# Reading the interface of a minibinder against leucine-responsive regulatory protein

The starting design is a 64-residue minibinder that lays two helices against leucine-responsive regulatory protein, a transcriptional regulator from Pseudomonadota. All structures and binding changes described here are computational predictions, with no experimental observation behind them.

Target sequence: MDGIDKRLLAALQKDAKISIQALAEIAGTSTASVQRRLKVLREAHVIKKEVAILNPKMLELGVTAIVAVELERDRVDQIDAFKRKAREDPQVTHFYCIAGDADFIMIVMARDIEDYEAFTHRFFLADKNVRKYRTSIVVSTEKATMELPI

Starting binder: SKLEQVGEDAIDGIKQAERIRDKFKRINGGELSPDMAKQAARLGRVLMAEIAHELKKVLEEMAQ

Predicted structure:
Amino acid sequence: MDGIDKRLLAALQKDAKISIQALAEIAGTSTASVQRRLKVLREAHVIKKEVAILNPKMLELGVTAIVAVELERDRVDQIDAFKRKAREDPQVTHFYCIAGDADFIMIVMARDIEDYEAFTHRFFLADKNVRKYRTSIVVSTEKATMELPI
Amino acid sequence: SKLEQVGEDAIDGIKQAERIRDKFKRINGGELSPDMAKQAARLGRVLMAEIAHELKKVLEEMAQ
């Protein structure tokens, strides 16, 4: 990966609908080179996925919760079940196994507080393997991006 | 201790609930509408359930 590839990727992170011609200008190369480089980058999974970014407030998702989760330490065989539940739940948009004071950090999207409460009952309170969980309600999203610092 | 941590978590939860109540008031010109008051109460219940759950686990552990 060289400087031309990095400039292509930086531009694509900001607007994936940018034309090949505009990419060639930004990267300082030919359109043929841009197409060839993008093919390689996609095949190598440097470009993993191309998706639309949606606005949660416009879709009636009014609550974002950040949840720190601690599991029971003597339930190692149930860690995979918890991970699968989190991966499959459409309300869980981010899920991280961390090396910190908790075992996981989750981002949960809900319509309102009533919907979030229902989520906590079925996901945390109903799960005997959850020792402790702590909700932080997002009051303002100052920045949320999938862009990488390249 | 684990009991002291539960106490600290409860204080933090109260502070969080107060900040959210104050945000709701700012949206509505210094008052909570009936719907906003209902949502604030529900959030309070959610935060208290987290603390109650942690306390229950600590007490179960101490009874071993």
């Amino acid at each position: 990966m060289d400087g031309i590839d990095k400039r292509l990727l930086a531009a694509l992170q900001k607007d994936a609908k940018i034309s090949i011609q505009a990419l060639a200008e930004i990267a300082g190369t030919s359109t043929a080179s841009v197409q060839r480089r993008l093919k390689v980058l996609r095949e190598a999974h440097v470009i993993k996925k191309e998706v639309a970014i949606l606005n949660p407030k416009m879709l009636e998702l009014g609550v974002t919760a950040i949840v720190a989760v601690e599991l029971e330490r003597d339930r190692v065989d149930q860690i995979d079940a918890f991970k699968r539940k989190a991966r499959e739940d459409p309300q869980v948009t981010h899920f991280y196994c961390i090396a910190g004071d908790a075992d996981f950090i989750m981002i949960v999207m809900a319509r309102d507080i009533e919907d979030y409460e229902a989520f906590t009952h079925r996901f945390f309170l109903a799960d005997k393997n959850v020792r402790k969980y702590r909700t932080s309600i997002v009051v303002s999203t100052e920045k949320a991006t999938m862009e990488l610092p390249i | 201790s684990k009991l002291e941590q539960v106490g600290e978590d409860a204080i933090d939860g109260i502070k969080q609930a107060e900040r959210i109540r104050d945000k709701f008031k700012r949206i509505n010109g210094g008052e909570l509408s009936p719907d906003m008051a209902k949502q604030a109460a529900r959030l309070g219940r959610v935060l208290m359930a987290e603390i109650a759950h942690e306390l229950k686990k600590v007490l179960e552990e101490m009874a071993q």

The binder's second helix does most of the touching. Its Arg42, Leu43, Arg45 and Val46 sit against a target helix bearing Ile113, Glu114, Tyr116 and Glu117. Further along, binder Glu50, His53, Glu54 and Lys57 follow a target strand through Arg131, Lys132, Tyr133, Arg134 and Thr135. From the first helix, Asp9 and Gln16 reach the same strand, and Lys23 rests on target Val139 in a loop.

Every replacement below is in the binder. Each mutant is compared with the parent sequence, meaning the best design up to that point.

## 1. Ala49→Phe/Glu50→His

The Ala49→Phe/Glu50→His mutant is computed to be unfavorable. In the parent, Ala49 only grazes target Tyr133, while Glu50 lies along target Tyr133, Arg134 and Thr135 and hydrogen bonds to that strand. The mutant cannot be placed reliably, so its contacts are unknown. Crowding by phenylalanine and loss of the carboxylate are both plausible causes. Neither replacement is kept.

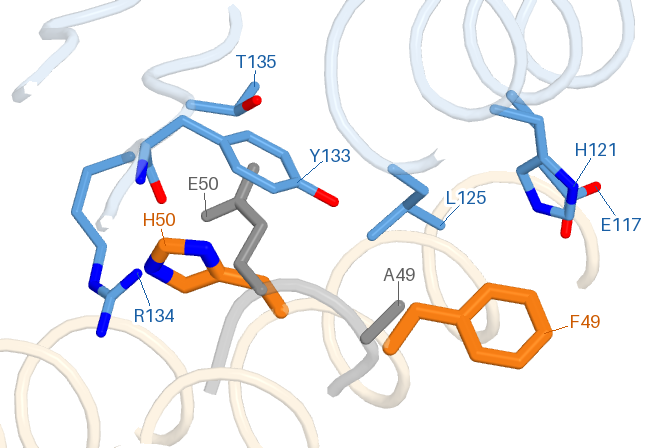
Ala49→Phe/Glu50→His laid onto the parent's pose, with old side chains gray, new ones orange, and target residues, including Tyr133, Arg134 and Thr135, blue. Here and below, any dashes link polar atoms that lie close in one sampled model; the description keeps to bonds found in a majority of the models.

## 2. Lys2→Arg/Glu50→Asp

By the score, Lys2→Arg/Glu50→Asp is inferior, and the starting design remains the parent. Binder Lys2 sits near the like charge of target Arg131, a mismatch arginine would preserve. Aspartate keeps the charge at position 50 but is one methylene shorter, so it may fall short of target Thr135. With no trustworthy pose and both replacements made together, that remains a guess.

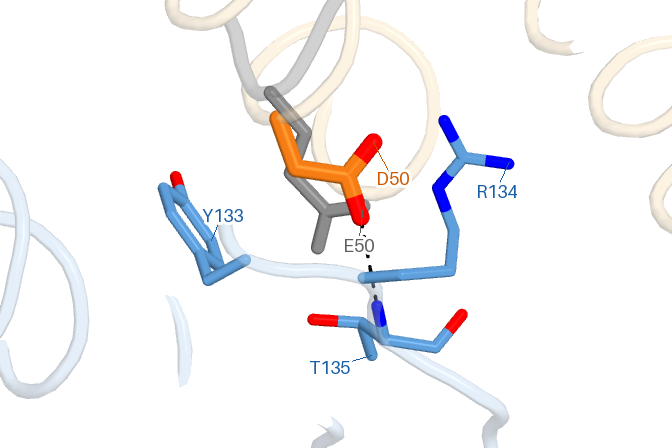
Glu50→Asp beside target Tyr133, Arg134 and Thr135.

## 3. Arg42→His

Arg42→His is expected to bind about as well as the parent. Arginine rests on target Ile113 and Glu114 and forms a salt bridge with Glu117. Histidine keeps that packing and both touches and hydrogen bonds to Glu117. Nearby, binder Lys38 pairs with target Glu114, and binder Gln39 engages target Asp112 and Ile113. These gains may simply offset the lost salt bridge, and the parent stays.

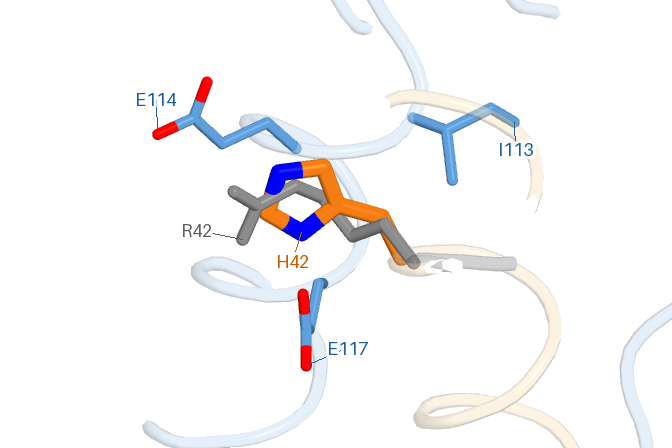
Arg42→His with target Ile113, Glu114 and Glu117.

## 4. Gly13→Asp

Gly13→Asp is computed to be favorable and joins the parent sequence. Glycine at this first-helix position makes no lasting target contact, whereas aspartate forms a salt bridge with target Arg134. Binder Asp9 gains a backbone hydrogen bond with that arginine, and binder Gln16 now reaches target Ser136 and the Ile137 backbone.

In exchange, binder Glu50 loses its backbone hydrogen bond with Arg134, and binder Glu54 its salt bridge to it. The likely benefit is a first helix better anchored to the target strand.

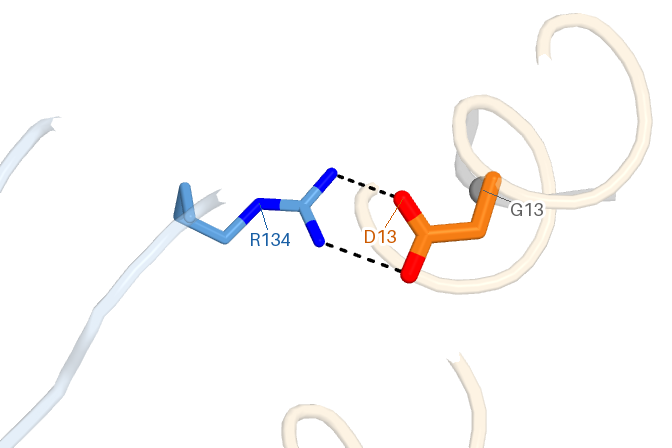
Gly13→Asp next to target Arg134.

## 5. Lys23→His

A stronger binder is expected from Lys23→His, which is carried forward. In the current parent, the lysine hydrogen bonds to the backbone of target Val139. Histidine instead packs against that valine. A compact, largely neutral ring may suit this hydrophobic loop residue better than a long, charged chain does.

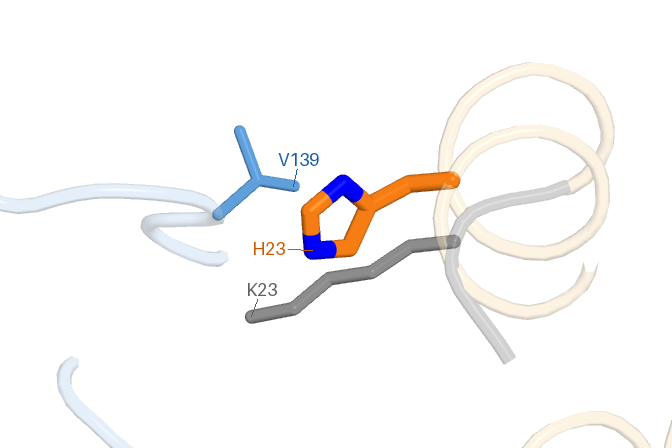
Lys23→His next to target Val139.

## 6. Arg42→His

On the updated parent, Arg42→His is level by the score and is not adopted. Packing against target Ile113 and Glu114 persists, while a salt bridge, here with Glu114, gives way to a hydrogen bond with Glu117. Binder Gln39 picks up target Asp112, but binder Leu43 and Leu47 lose touch with target Ile137 and Thr135, respectively. It looks like an even trade.

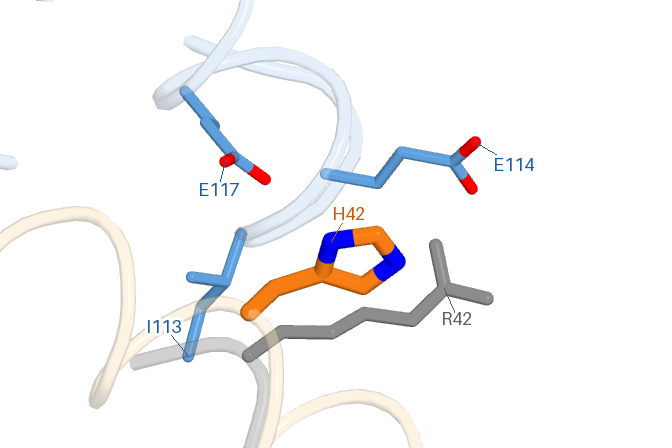
Arg42→His in the updated parent, with target Ile113, Glu114 and Glu117.

## 7. Ile20→Val/Glu54→Ser

Ile20→Val/Glu54→Ser is computed to be neutral, leaving the parent unchanged. Valine, one carbon smaller, still covers target Ile137 from the first helix. Serine gives up the glutamate's packing and salt bridge with target Lys132, while binder His23 gains a hydrogen bond to the target Val139 backbone. The salt bridge seems dispensable, although the other changes could be masking a cost.

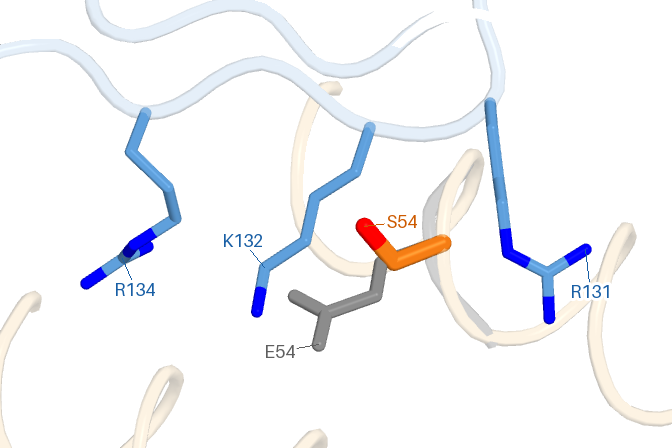
Glu54→Ser with target Arg131, Lys132 and Arg134.

## 8. Glu50→Phe

Glu50→Phe is expected to be a far weaker binder and is discarded. The parent's glutamate forms a salt bridge with target Arg134 and hydrogen bonds to both the backbone and side chain of Thr135. Phenylalanine can do none of this, and no dependable pose emerges. This lone replacement shows that position 50 matters in itself, probably because a carboxylate with glutamate's reach satisfies the strand's polar groups. That would also fit mutants 1 and 2.

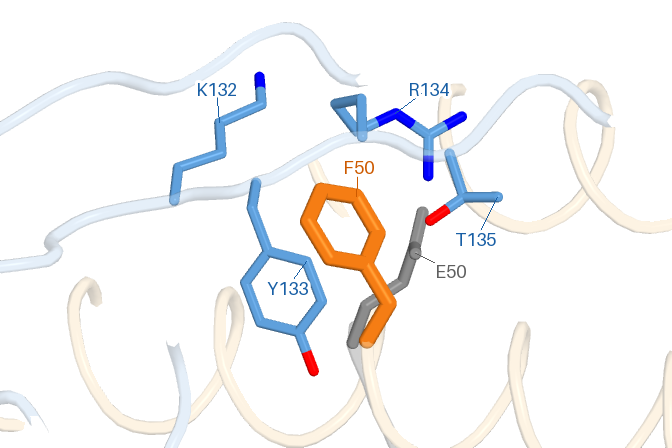
Glu50→Phe laid onto the parent's pose, with target Lys132, Tyr133, Arg134 and Thr135.

## 9. Arg45→Glu

The charge reversal Arg45→Glu is inferior by the score, so arginine stays. Its salt bridge with target Glu117 disappears, and the new glutamate finds no stable partner. This part of the target is acidic, unlike the basic strand, so an added negative charge is presumably repelled.

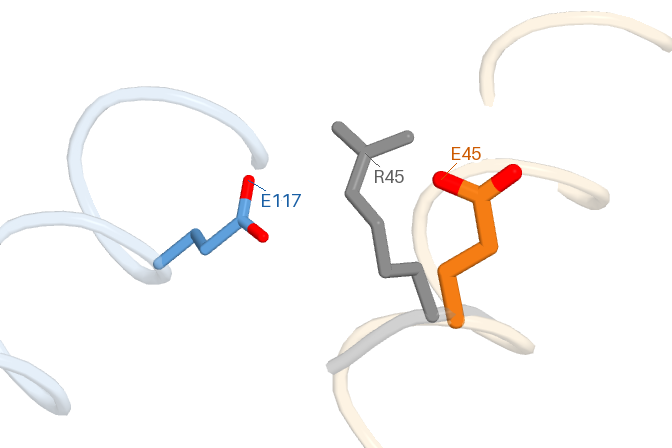
Arg45→Glu opposite target Glu117.

## 10. Lys2→Arg/Lys57→Leu

Lys2→Arg/Lys57→Leu is computed to be unfavorable and is dropped. Position 2 remains a positive charge near target Arg131. Leucine at 57 still leans on Arg131 but loses the lysine's salt bridge with target Glu72 and its hydrogen bond to the Lys128 backbone. Binder Glu61 also loses its pairing with Arg131. These polar losses are a reasonable explanation, though a cost from Arg2 cannot be excluded.

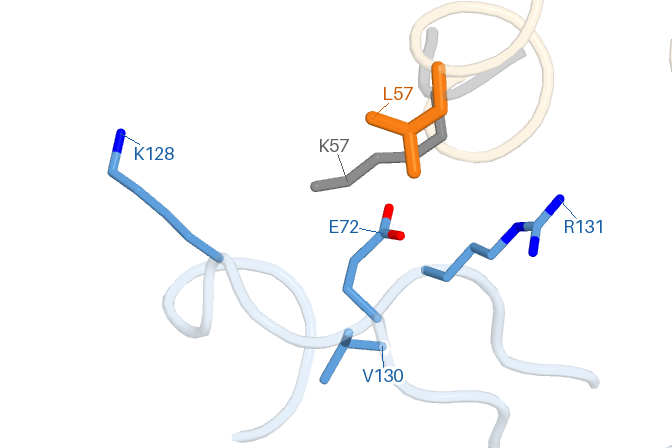
Lys57→Leu among target Glu72, Lys128, Val130 and Arg131.

## 11. Asp13→Ser/Glu54→Val

Little change in binding is expected from Asp13→Ser/Glu54→Val, and the parent is retained. Serine swaps the salt bridge with target Arg134 for a hydrogen bond, and valine packs on target Lys132 without pairing with its charge. Position 13 may therefore need only a polar partner for the arginine, while position 54 again looks tolerant.

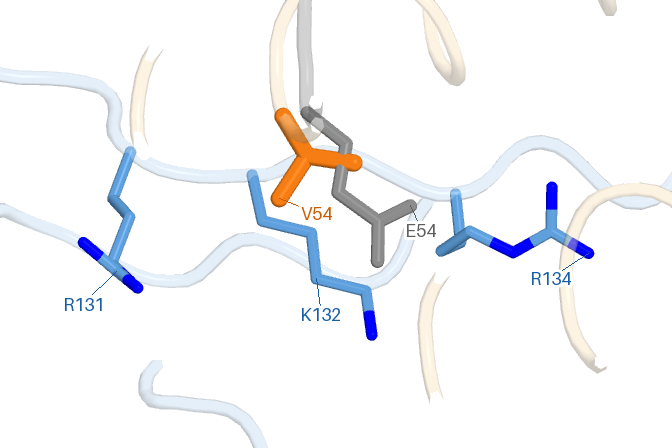
Glu54→Val with target Arg131, Lys132 and Arg134.

## 12. Asp9→Trp/Asp13→Trp

Asp9→Trp/Asp13→Trp is far inferior by the score and goes no further. In the parent, Asp9 pairs with target Lys132 and lies against Arg134, while binder Asp13 pairs with Arg134. The mutant has no convincing placement on the target. Exchanging small acids for bulky rings probably spoils both charge matching and fit, but the damage cannot be divided between the positions.

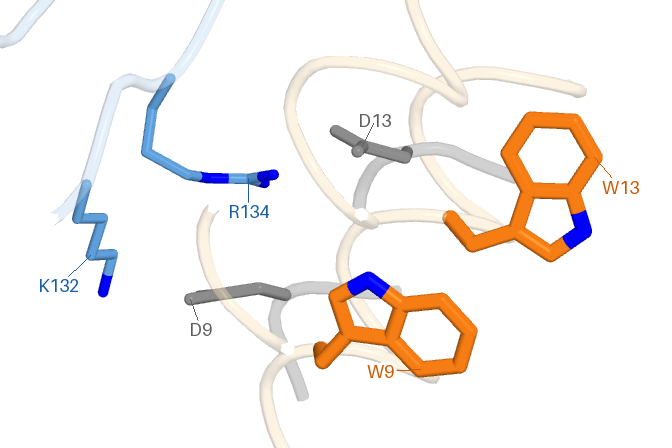
Asp9→Trp/Asp13→Trp laid onto the parent's pose, with target Lys132 and Arg134.

## 13. His53→Asn

His53→Asn is expected to be a weaker binder, so histidine is kept. Its ring sits against target Leu125 and Tyr133 and hydrogen bonds to the Val130 backbone. Asparagine still touches Leu125 and finds a backbone hydrogen bond at target Arg131, but it loses Tyr133. The site appears to reward a ring's packing surface as well as hydrogen bonding.

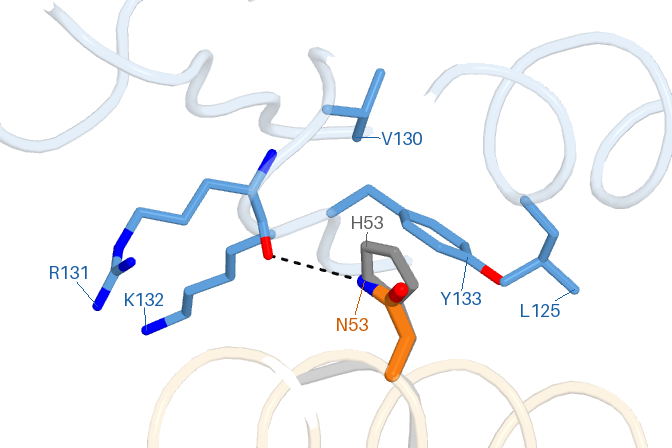
His53→Asn with target Leu125, Val130, Arg131 and Tyr133.

## 14. Ile20→Val/Arg42→His

Together, Ile20→Val/Arg42→His are superior by the score, and both enter the parent sequence. Valine maintains contact with target Ile137. Histidine stays on target Ile113 and Glu114, trading the Glu114 salt bridge for a hydrogen bond with Glu117. Binder Gln39 gains target Asp112, and binder Leu47 leaves target Thr135.

Arg42→His is neutral alone, as is Ile20→Val alongside Glu54→Ser. The gain could come from valine or from the combination, and the contacts do not settle which.

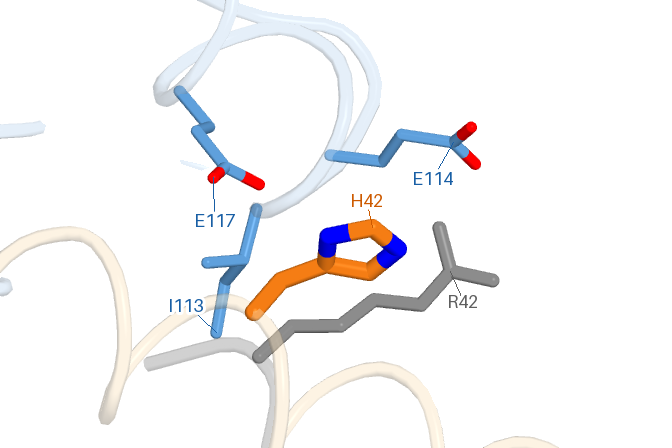
Arg42→His in the double mutant, with target Ile113, Glu114 and Glu117.

## 15. Ile27→Gln/Ala40→Leu

Ile27→Gln/Ala40→Leu is computed to be favorable and becomes the parent. Neither position 27 in the first helix nor position 40 in the second holds a target contact, before or after, so the contacts do not explain the result. An effect on how the binder's helices pack together is possible but speculative.

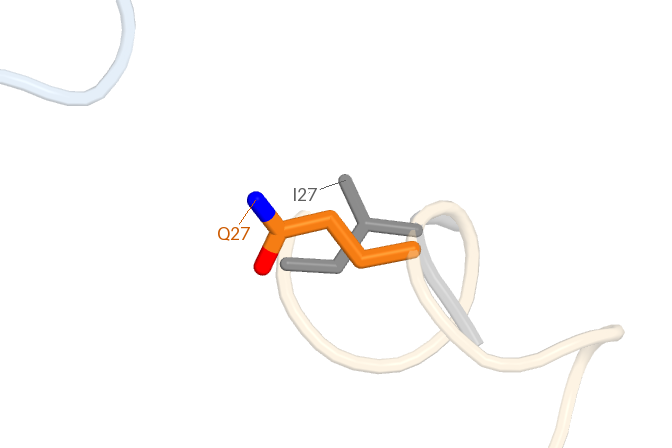
Ile27→Gln, with no target residue near enough to be drawn.

## 16. His53→Tyr/Glu61→Asp

By the score, His53→Tyr/Glu61→Asp roughly ties with the parent, which stays. Tyrosine preserves packing on target Leu125 and Tyr133 and spreads onto Val130 and Arg131. It keeps the hydrogen bond to the Val130 backbone and exchanges the one at Arg131 for one at Asp127. Binder Asp61 forms a salt bridge with target Arg131, which Glu61 only brushes. Another polar ring seems acceptable at 53, but extra contacts need not mean a better design.

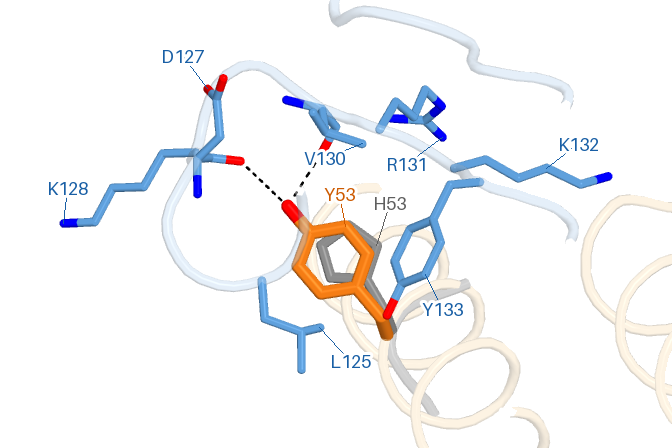
His53→Tyr among target Leu125, Asp127, Val130, Arg131 and Tyr133.

## 17. Lys38→Arg

Lys38→Arg is computed to make essentially no difference and is not taken up. Neither side chain engages the target consistently from this second-helix position, and the charge is conserved, which probably accounts for the flat result.

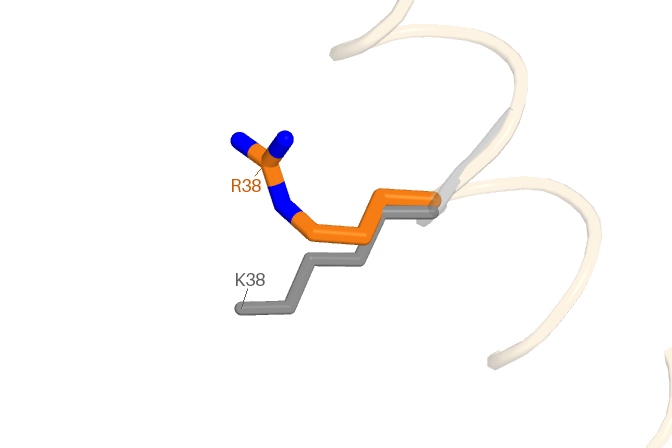
Lys38→Arg, with no target residue within drawing range.

## 18. Gln16→Trp/His53→Tyr

A much weaker binder is expected from Gln16→Trp/His53→Tyr, so the parent stands. Glutamine hydrogen bonds to the target backbone at Thr135 and Ile137 and rests on Ser136. Tryptophan holds none of these contacts, and binder Leu43 also comes off target Ile137. Binder Tyr53 makes the same contacts as in the neutral mutant 16, so suspicion falls on the tryptophan, although it is never tested alone.

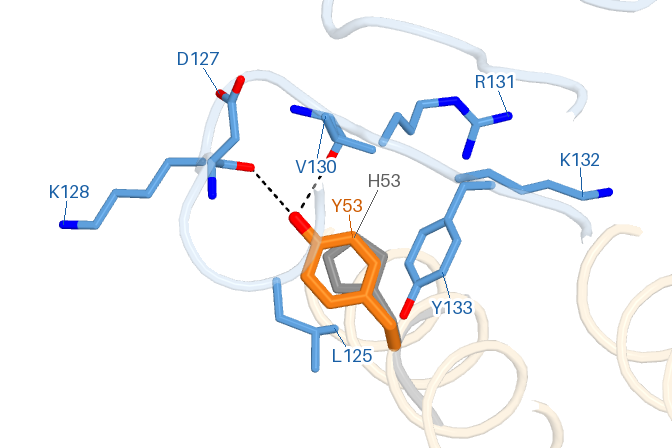
His53→Tyr in this double mutant, with target Leu125, Asp127, Val130, Arg131 and Tyr133.

## The best design and what the target favors

The best design overall is mutant 15, which carries Gly13→Asp/Ile20→Val/Lys23→His/Ile27→Gln/Ala40→Leu/Arg42→His. It is far superior to the start by the score, and its interface is predicted with confidence.

Final binder: SKLEQVGEDAIDDIKQAERVRDHFKRQNGGELSPDMAKQLAHLGRVLMAEIAHELKKVLEEMAQ

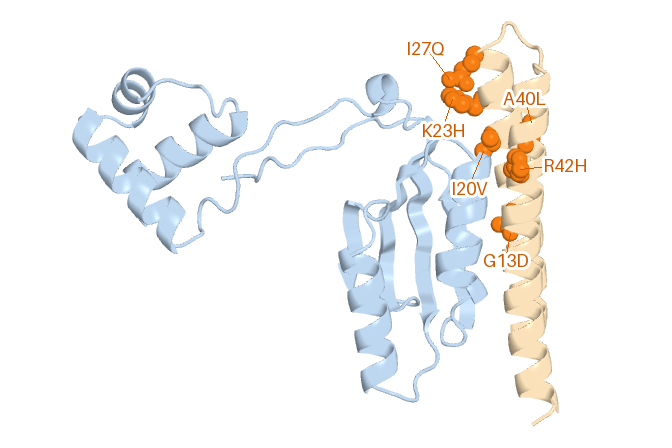
The whole final complex, with the target pale blue, the binder pale orange, and side chains that differ from the start as orange spheres.

Along the target strand, the predictions favor polar side chains that meet its backbone and positive charges. The clearest case is binder Glu50, facing target Arg134 and Thr135. The binder's first helix supports it with Gln16 bonding to the backbone, Asp9 pairing with target Lys132, and aspartate, or perhaps serine, at 13 for target Arg134. Binder position 53 does best with a hydrogen-bonding ring against target Leu125 and Tyr133.

Where the target is acidic, the favored charge reverses, with binder Arg45 facing target Glu117 and, less certainly, binder Lys57 facing target Glu72. The hydrophobic patch of target Ile113, Tyr116, Ile137 and Val139 is covered by binder Val20, His23, Phe24, Leu43 and Val46, with Gln39 and His42 alongside. Of these, only His23 shows a benefit as a lone replacement. Binder position 54 appears to leave room for variation.

The predictions argue against bulky aromatics in place of the strand-facing polar residues, against any tested substitute for Glu50, against removing the ring at 53, and against an acid opposite target Glu117.